The starting design is a 125-residue nanobody that sits along the strands of its target, an AIM24 family protein from Acidobacteriota.

Target sequence: MTRHENEVFENQHVVLDEGVFVNCTFKNCSLEYAGGDVYVQNCTGEGCQLVWRGAAQRTVFLLQGLGLMVAPAPPAGAQPASRVQ

Starting nanobody: QVQLVESGGGLVQAGGSLRLSCAASGFTFDPYEMAWFRRAPGKEREFVAAIFLFLGITYYADSVKGRFTISRDHAKNTVSLQMNSLRPEDTAVYYCAAKDHPENTRLFGYDYDYWGQGTRVTVSA

The predicted pose of the binder on its target:
Amino acid sequence: MTRHENEVFENQHVVLDEGVFVNCTFKNCSLEYAGGDVYVQNCTGEGCQLVWRGAAQRTVFLLQGLGLMVAPAPPAGAQPASRVQ
Amino acid sequence: QVQLVESGGGLVQAGGSLRLSCAASGFTFDPYEMAWFRRAPGKEREFVAAIFLFLGITYYADSVKGRFTISRDHAKNTVSLQMNSLRPEDTAVYYCAAKDHPENTRLFGYDYDYWGQGTRVTVSA
Repeated sequence: MTRHENEVFENQHVVLDEGVFVNCTFKNCSLEYAGGDVYVQNCTGEGCQLVWRGAAQRTVFLLQGLGLMVAPAPPAGAQPASRVQ
Repeated sequence: QVQLVESGGGLVQAGGSLRLSCAASGFTFDPYEMAWFRRAPGKEREFVAAIFLFLGITYYADSVKGRFTISRDHAKNTVSLQMNSLRPEDTAVYYCAAKDHPENTRLFGYDYDYWGQGTRVTVSA
């Protein structure tokens, strides 16, 4: 795993997978996650955006396709009109 | 039914401390970000603090940095806001917010899907 300590990431694309981040700051970063191991301790962020990749992206898409993550509450899955009748 | 329930509000003297809690229930999958907002009388709701629950990464409004700490409690599906060195201008109704939609990829202050009813904090001079 790649270790980062007391580091400031600014305006960068940061790959989280296989990373160790301790006392780091993320300013205006894209934070990529593909389902790998990641360890984070005492970090702060501002203006960040997630980027799903690999297994994480496929898992999110699968759950959405199954209707398990399409609404903000556990009302029925968000399959619009597909369940008429 | 998703519910966010705030607790821990009250009356406290300036310089004192309070700890707010937000209990989250009814999610199929746990939310990946939770936040605190506040609304002072006659003002708009403003961002206070957020935590990206997956990794514990936090963000704070400038007005509360160094005084407030947002944290998660894995044992009780609860997010807390420890408020130290309170000032009269911290007087507000404090709201918990959460998101679980993976398409809402902006972190720390954006696109919350659920909101609590609020807990009132009054800081006297």

The binder's CDR2 pairs its backbone with target Cys43 and Gly45 and rests against nearby hydrophobic residues. CDR3 pairs with target Cys48 and Leu50, while CDR1 reaches target Leu68 and Met69. Numbering is sequential along each chain, without an antibody scheme.

All structures and binding changes here are computed predictions, not observations. Each step mutates the template, meaning the best binder so far.

## Step 1: Ile57Asn

Following Ile57Asn, how does the binder compare with the starting template? It is predicted to bind far worse. Ile57 lies against target Phe26, Val40, Cys43 and Thr44, a largely nonpolar patch that probably suits an amide poorly. The variant cannot be placed reliably.

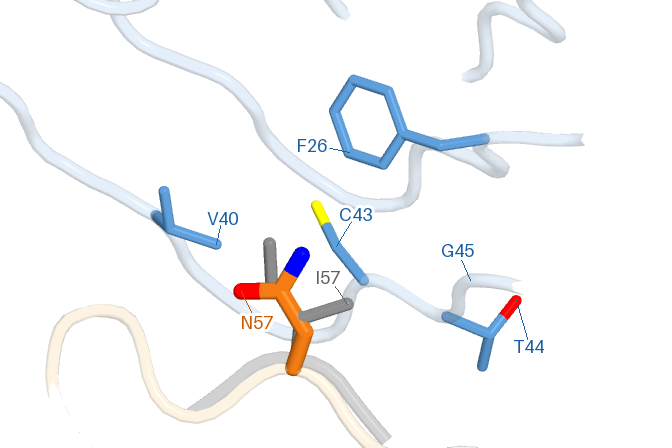
Ile57Asn overlaid on the template's pose, with the old side chain gray, the new one orange, and target residues including Phe26 and Val40 blue. Each close-up shows one of several predicted models, with close polar atoms joined by dashes; some don't hold up in repeat predictions, and the text doesn't count them.

## Step 2: Tyr59Asn

Is the Tyr59Asn variant a tighter or a looser binder than the template? Tighter, by prediction, so it becomes the template. Tyrosine rests on target Gly45 and Glu46, whereas asparagine touches Gly45 and hydrogen-bonds to its backbone. That bond may outweigh the contacts with target Val38 and Val40 lost as the binder shifts.

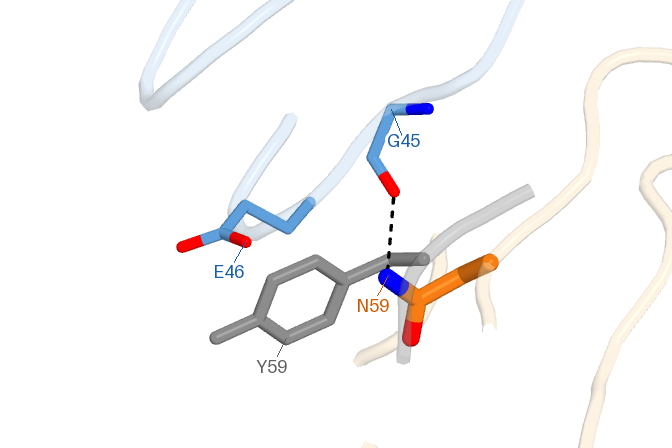
Tyr59Asn beside target Gly45 and Glu46.

## Step 3: Ile57Leu

Does Ile57Leu help or hurt? It hurts predicted binding. Leucine keeps the contacts with target Phe26, Cys43 and Thr44 and adds Gly45, but the pose moves. Both side chains are hydrophobic and equal in size, so isoleucine's branching close to the backbone seems to matter.

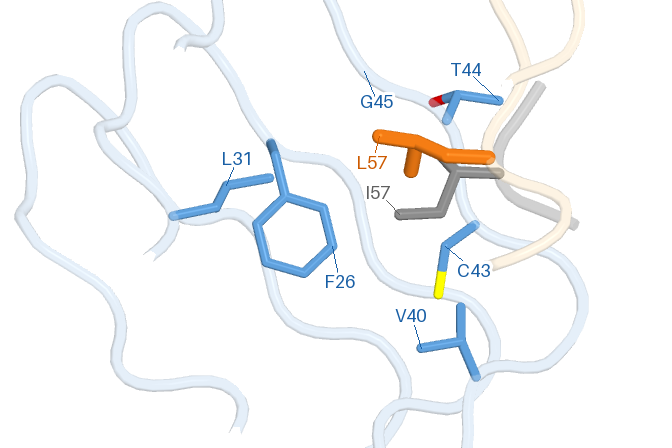
Ile57Leu among target Phe26, Cys43, Thr44 and Gly45.

## Step 4: Glu103Asp + Phe108Tyr

Does Glu103Asp + Phe108Tyr outperform the template? No, it is predicted to underperform badly. Glu103 only grazes the target, while Asp103 hydrogen-bonds to target Gln64. Tyr108 keeps phenylalanine's contact with target Gly45 and bonds through its backbone to target Arg83. These added contacts do not explain the loss, and neither mutation can be singled out.

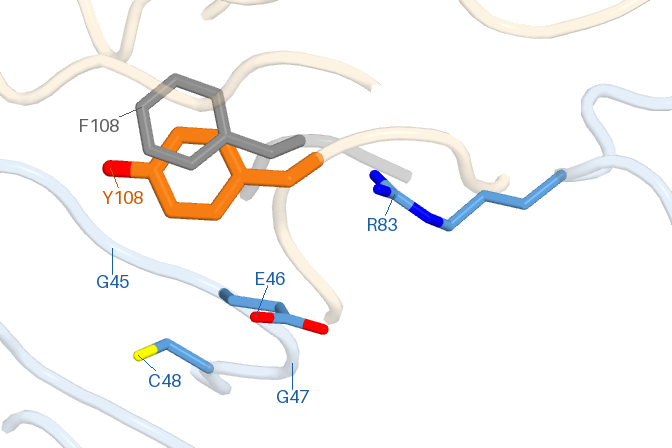
Phe108Tyr with target Gly45, Cys48 and Arg83.

## Step 5: Ile57Arg

What's the likely effect of Ile57Arg? A large loss in predicted binding, with no dependable pose. The patch of target Phe26, Cys43 and Thr44 that holds isoleucine probably cannot accommodate a long, charged side chain.

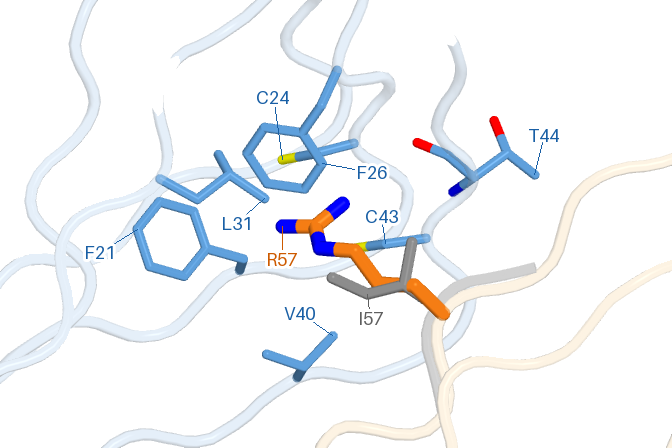
Ile57Arg overlaid on the template's pose near target Phe26, Cys43 and Thr44.

## Step 6: Asp113Met

After Asp113Met, how does the binder compare with the template? It is expected to bind comparably, so the template stays. Aspartate skims target Arg83, and methionine skims target Pro72. The position appears peripheral, and contacts regained elsewhere with target Val38 and Val40 bring no net benefit.

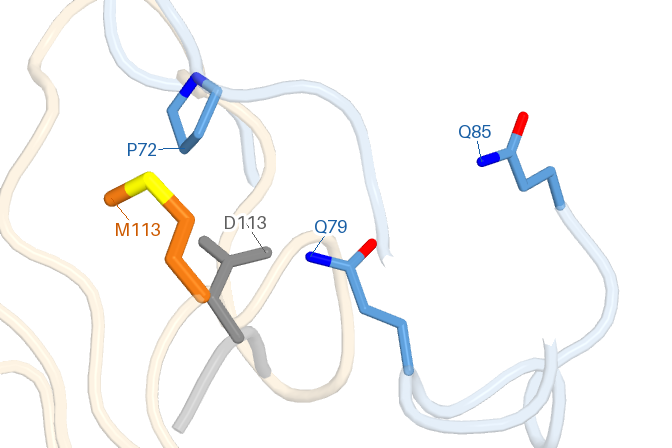
Asp113Met with target Pro72, Gln79 and Gln85.

## Step 7: Glu103Trp

Relative to the template, is Glu103Trp tighter or looser? Neither; modelled affinity is about the same, and the mutation is dropped. Tryptophan settles against target Met69, which glutamate only brushes. Trading charge for hydrophobic bulk is apparently not enough here.

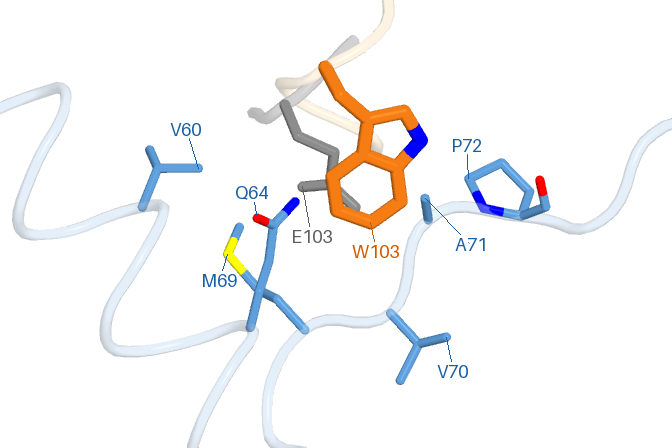
Glu103Trp near target Gln64, Met69 and Val70.

## Step 8: Phe29Ser + Asn59Tyr

Does Phe29Ser + Asn59Tyr help or hurt? It hurts computed binding greatly. Binder position 29 exchanges a faint contact with target Leu68 for one with Met69. Tyr59 returns to target Gly45 and Glu46 without asparagine's hydrogen bond. Step 2 suggests that this reversal contributes, but serine's share is unknown.

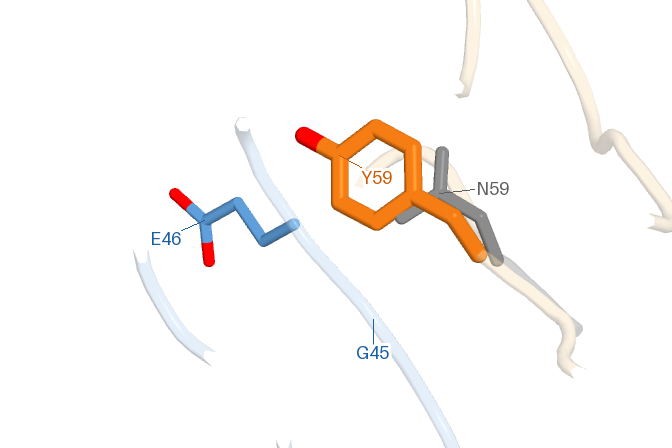
Asn59Tyr beside target Gly45 and Glu46.

## Step 9: Ile57Glu

Does the Ile57Glu variant outperform the template? No, its predicted binding is far worse, and no reliable pose emerges. Taking isoleucine's place against target Phe26, Cys43 and Thr44 would presumably strip water from a carboxylate without offering an opposite charge.

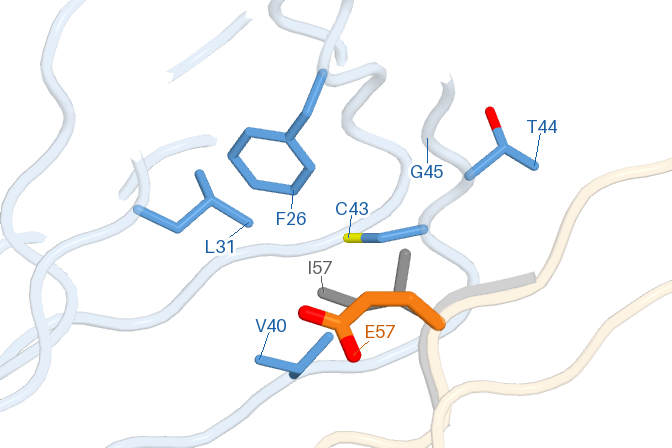
Ile57Glu overlaid on the template's pose near target Phe26, Cys43 and Thr44.

## Step 10: Ile57Tyr

What is Ile57Tyr likely to do? It is predicted to weaken binding sharply. The variant's placement is uncertain, but a broad ring with a polar tip may not fit where isoleucine meets target Phe26, Cys43 and Thr44.

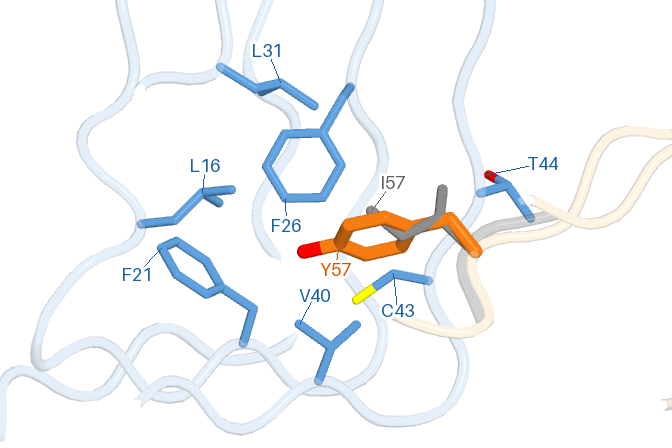
Ile57Tyr overlaid on the template's pose near target Phe26, Leu31 and Val40.

## Step 11: Thr58Asn

Following Thr58Asn, how does the binder compare with the template? It binds worse in the model. Both residues form backbone hydrogen bonds with target Cys43 and Gly45, so those contacts do not explain the difference. The pose shifts, and threonine's greater preference for strands may matter.

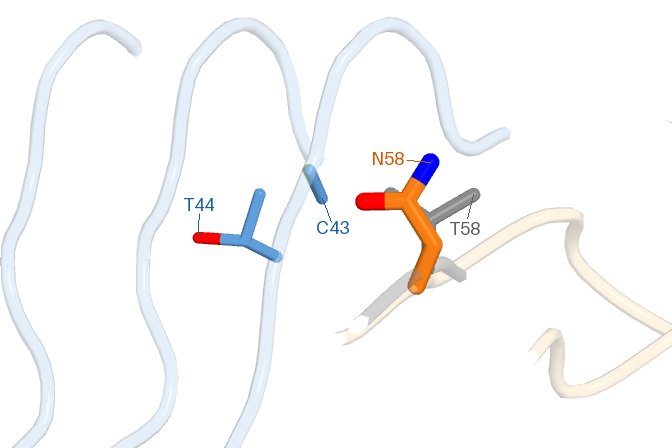
Thr58Asn beside target Cys43 and Thr44.

## Step 12: Asp100Arg

Is the Asp100Arg variant tighter or looser than the template? It is predicted to be tighter and is carried forward. Neither residue holds a lasting contact with the target. As the pose moves, binder Thr105 trades a hydrogen bond to target Gln49 for one to the backbone of target Leu50. The benefit may be indirect, through loop shape or charge.

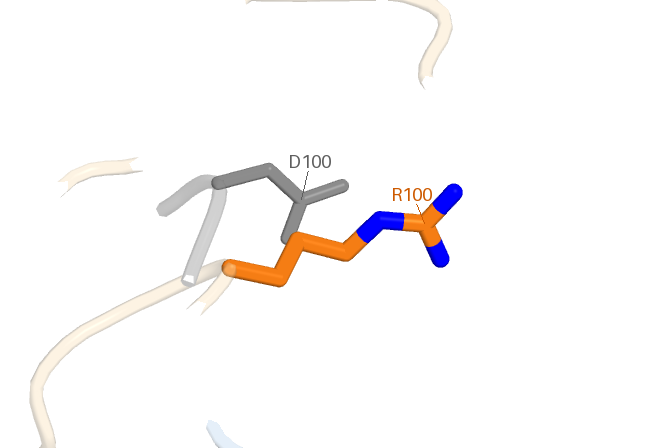
Asp100Arg, with no target residue near enough to show.

## Step 13: Glu103Pro

Does Glu103Pro help or hurt? It helps predicted binding and joins the template. Glutamate scarcely reaches target Pro72, whereas proline rests on target Val60, and the shifted pose brings binder Arg100 against target Val70. Since tryptophan brings no gain on an earlier template, proline's compact shape or backbone restraint may matter more than removing the charge.

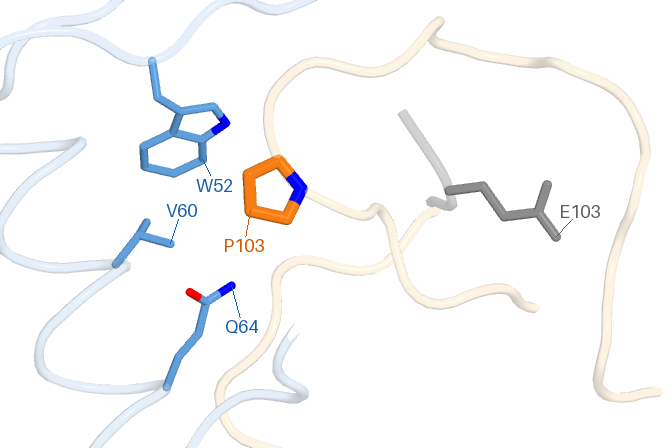
Glu103Pro near target Trp52, Val60 and Gln64, with the old binder overlaid on the new pose.

## Step 14: His101Ile + Pro102Ser

Does His101Ile + Pro102Ser outperform the template? Yes, it is predicted to bind better, and both mutations are kept. Ile101 makes a hydrophobic contact with target Leu50, which histidine only grazes. Neither residue at binder position 102 engages the target steadily.

Nearby, binder Pro103 gains contact with target Trp52 and a backbone hydrogen bond to target Gln49, and binder Leu107 pairs with the backbone of target Gly47. Target Leu50 loses its contact with binder Phe52 and its backbone pairing with binder Thr105. The credit belongs to the two mutations together.

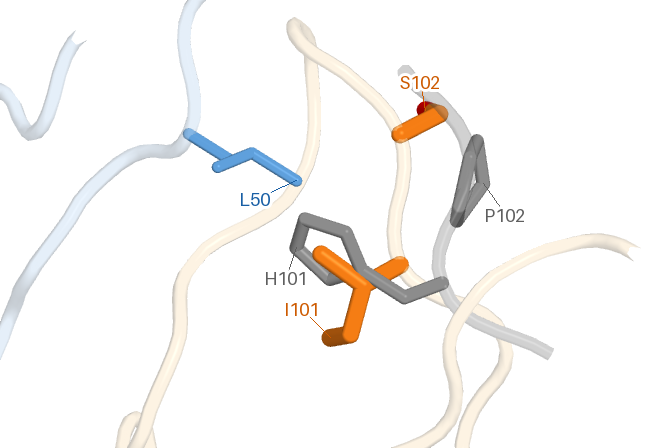
His101Ile + Pro102Ser beside target Leu50.

## Step 15: Asp30Ile

What's the likely effect of Asp30Ile? A large drop in modelled binding. Aspartate lies against target Met69 and hydrogen-bonds to the backbone of target Val70, while isoleucine finds no stable partner. Binder Phe29 also loses its backbone pairing with target Leu68, and binder Pro31 leaves target Trp52. Aspartate's bond may therefore anchor this stretch of CDR1.

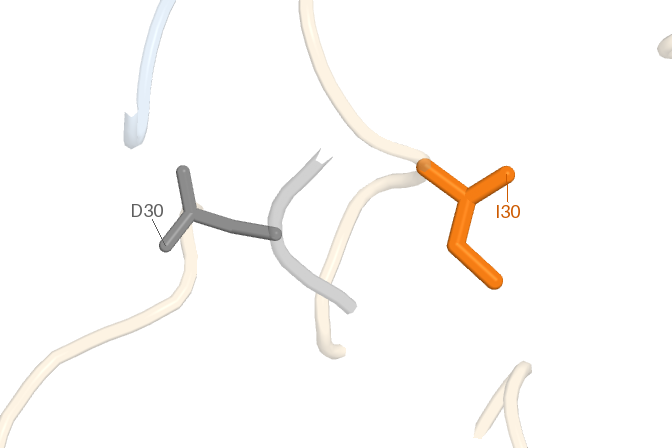
Asp30Ile with the old binder overlaid on the new pose and no target residue near enough to show.

## Step 16: Arg100Asp + Ile101His

After Arg100Asp + Ile101His, how does the binder compare with the template? It is expected to bind far worse. Binder position 100 loses target Val70, and position 101 moves from target Leu50 to Met69. CDR1 also loses its hydrogen bonds to target Leu68 and Val70, suggesting that Arg100 and Ile101, as a pair, support the pose CDR1 needs.

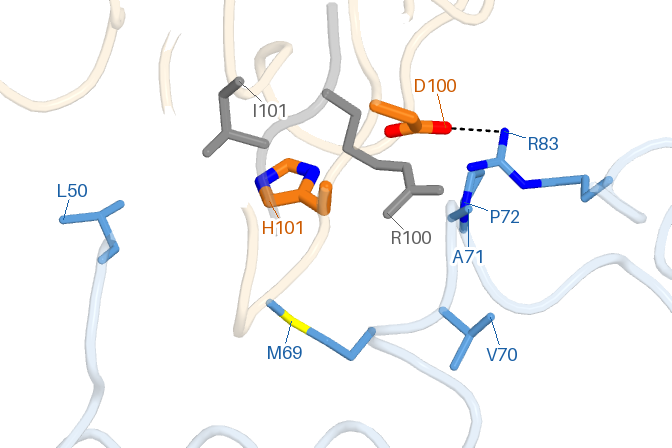
Arg100Asp + Ile101His with target Leu50, Met69 and Val70.

## Step 17: Asn59Tyr + Pro103Glu

Relative to the template, is Asn59Tyr + Pro103Glu tighter or looser? Looser, by prediction. Tyr59 lies on target Gly45 and Glu46 but gives up asparagine's hydrogen bond. Glu103 touches target Val51 and Trp52 and bonds to the latter's backbone, while proline's backbone bond to target Gln49 disappears. Both mutations undo earlier gains, so either or both may be responsible.

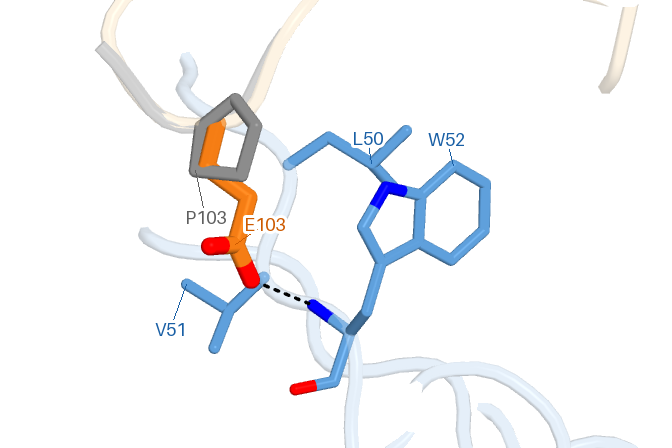
Pro103Glu beside target Leu50, Val51 and Trp52.

## The resulting design

Which design comes out best? The template from step 14, carrying Tyr59Asn + Asp100Arg + His101Ile + Pro102Ser + Glu103Pro. It is predicted to bind far better than the start, and its interface is modelled with confidence.

Final nanobody: QVQLVESGGGLVQAGGSLRLSCAASGFTFDPYEMAWFRRAPGKEREFVAAIFLFLGITNYADSVKGRFTISRDHAKNTVSLQMNSLRPEDTAVYYCAAKRISPNTRLFGYDYDYWGQGTRVTVSA

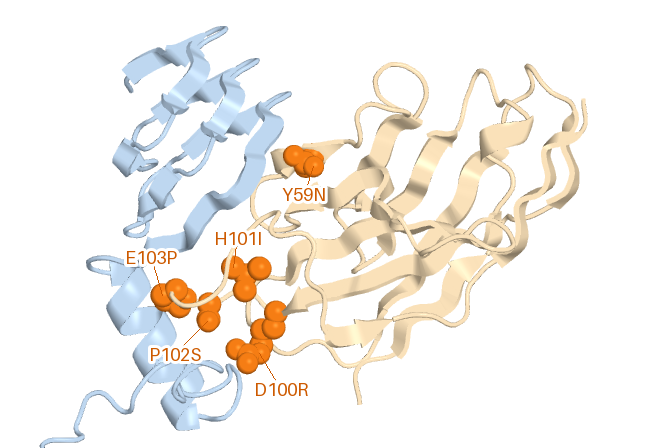
The final complex, with the target pale blue, the binder pale orange and the changed side chains as orange spheres.

What does this target want from a binder? The predictions favor backbone pairing along its strands, supported by well-fitted side chains. In CDR2, they favor Ile57 against target Phe26, Thr58 paired with target Cys43 and Gly45, and the small amide of Asn59 bonded to the target backbone.

In CDR3, they favor arginine over aspartate at 100, beside target Val70, and hydrophobic Ile101 on target Leu50, introduced together with Ser102. Compact Pro103 suits target Trp52, while binder Leu107 pairs with target Gly47 and Cys48. In CDR1, they favor hydrogen-bonding Asp30, which joins Phe29 in holding the target's Leu68 to Val70 loop.

The predictions argue against polar, charged or aromatic replacements for binder Ile57, where even leucine falls short, and against isoleucine at 30, asparagine at 58 and tyrosine at 59. They also caution against adding contacts for their own sake, since a variant can gain hydrogen bonds and still fare much worse.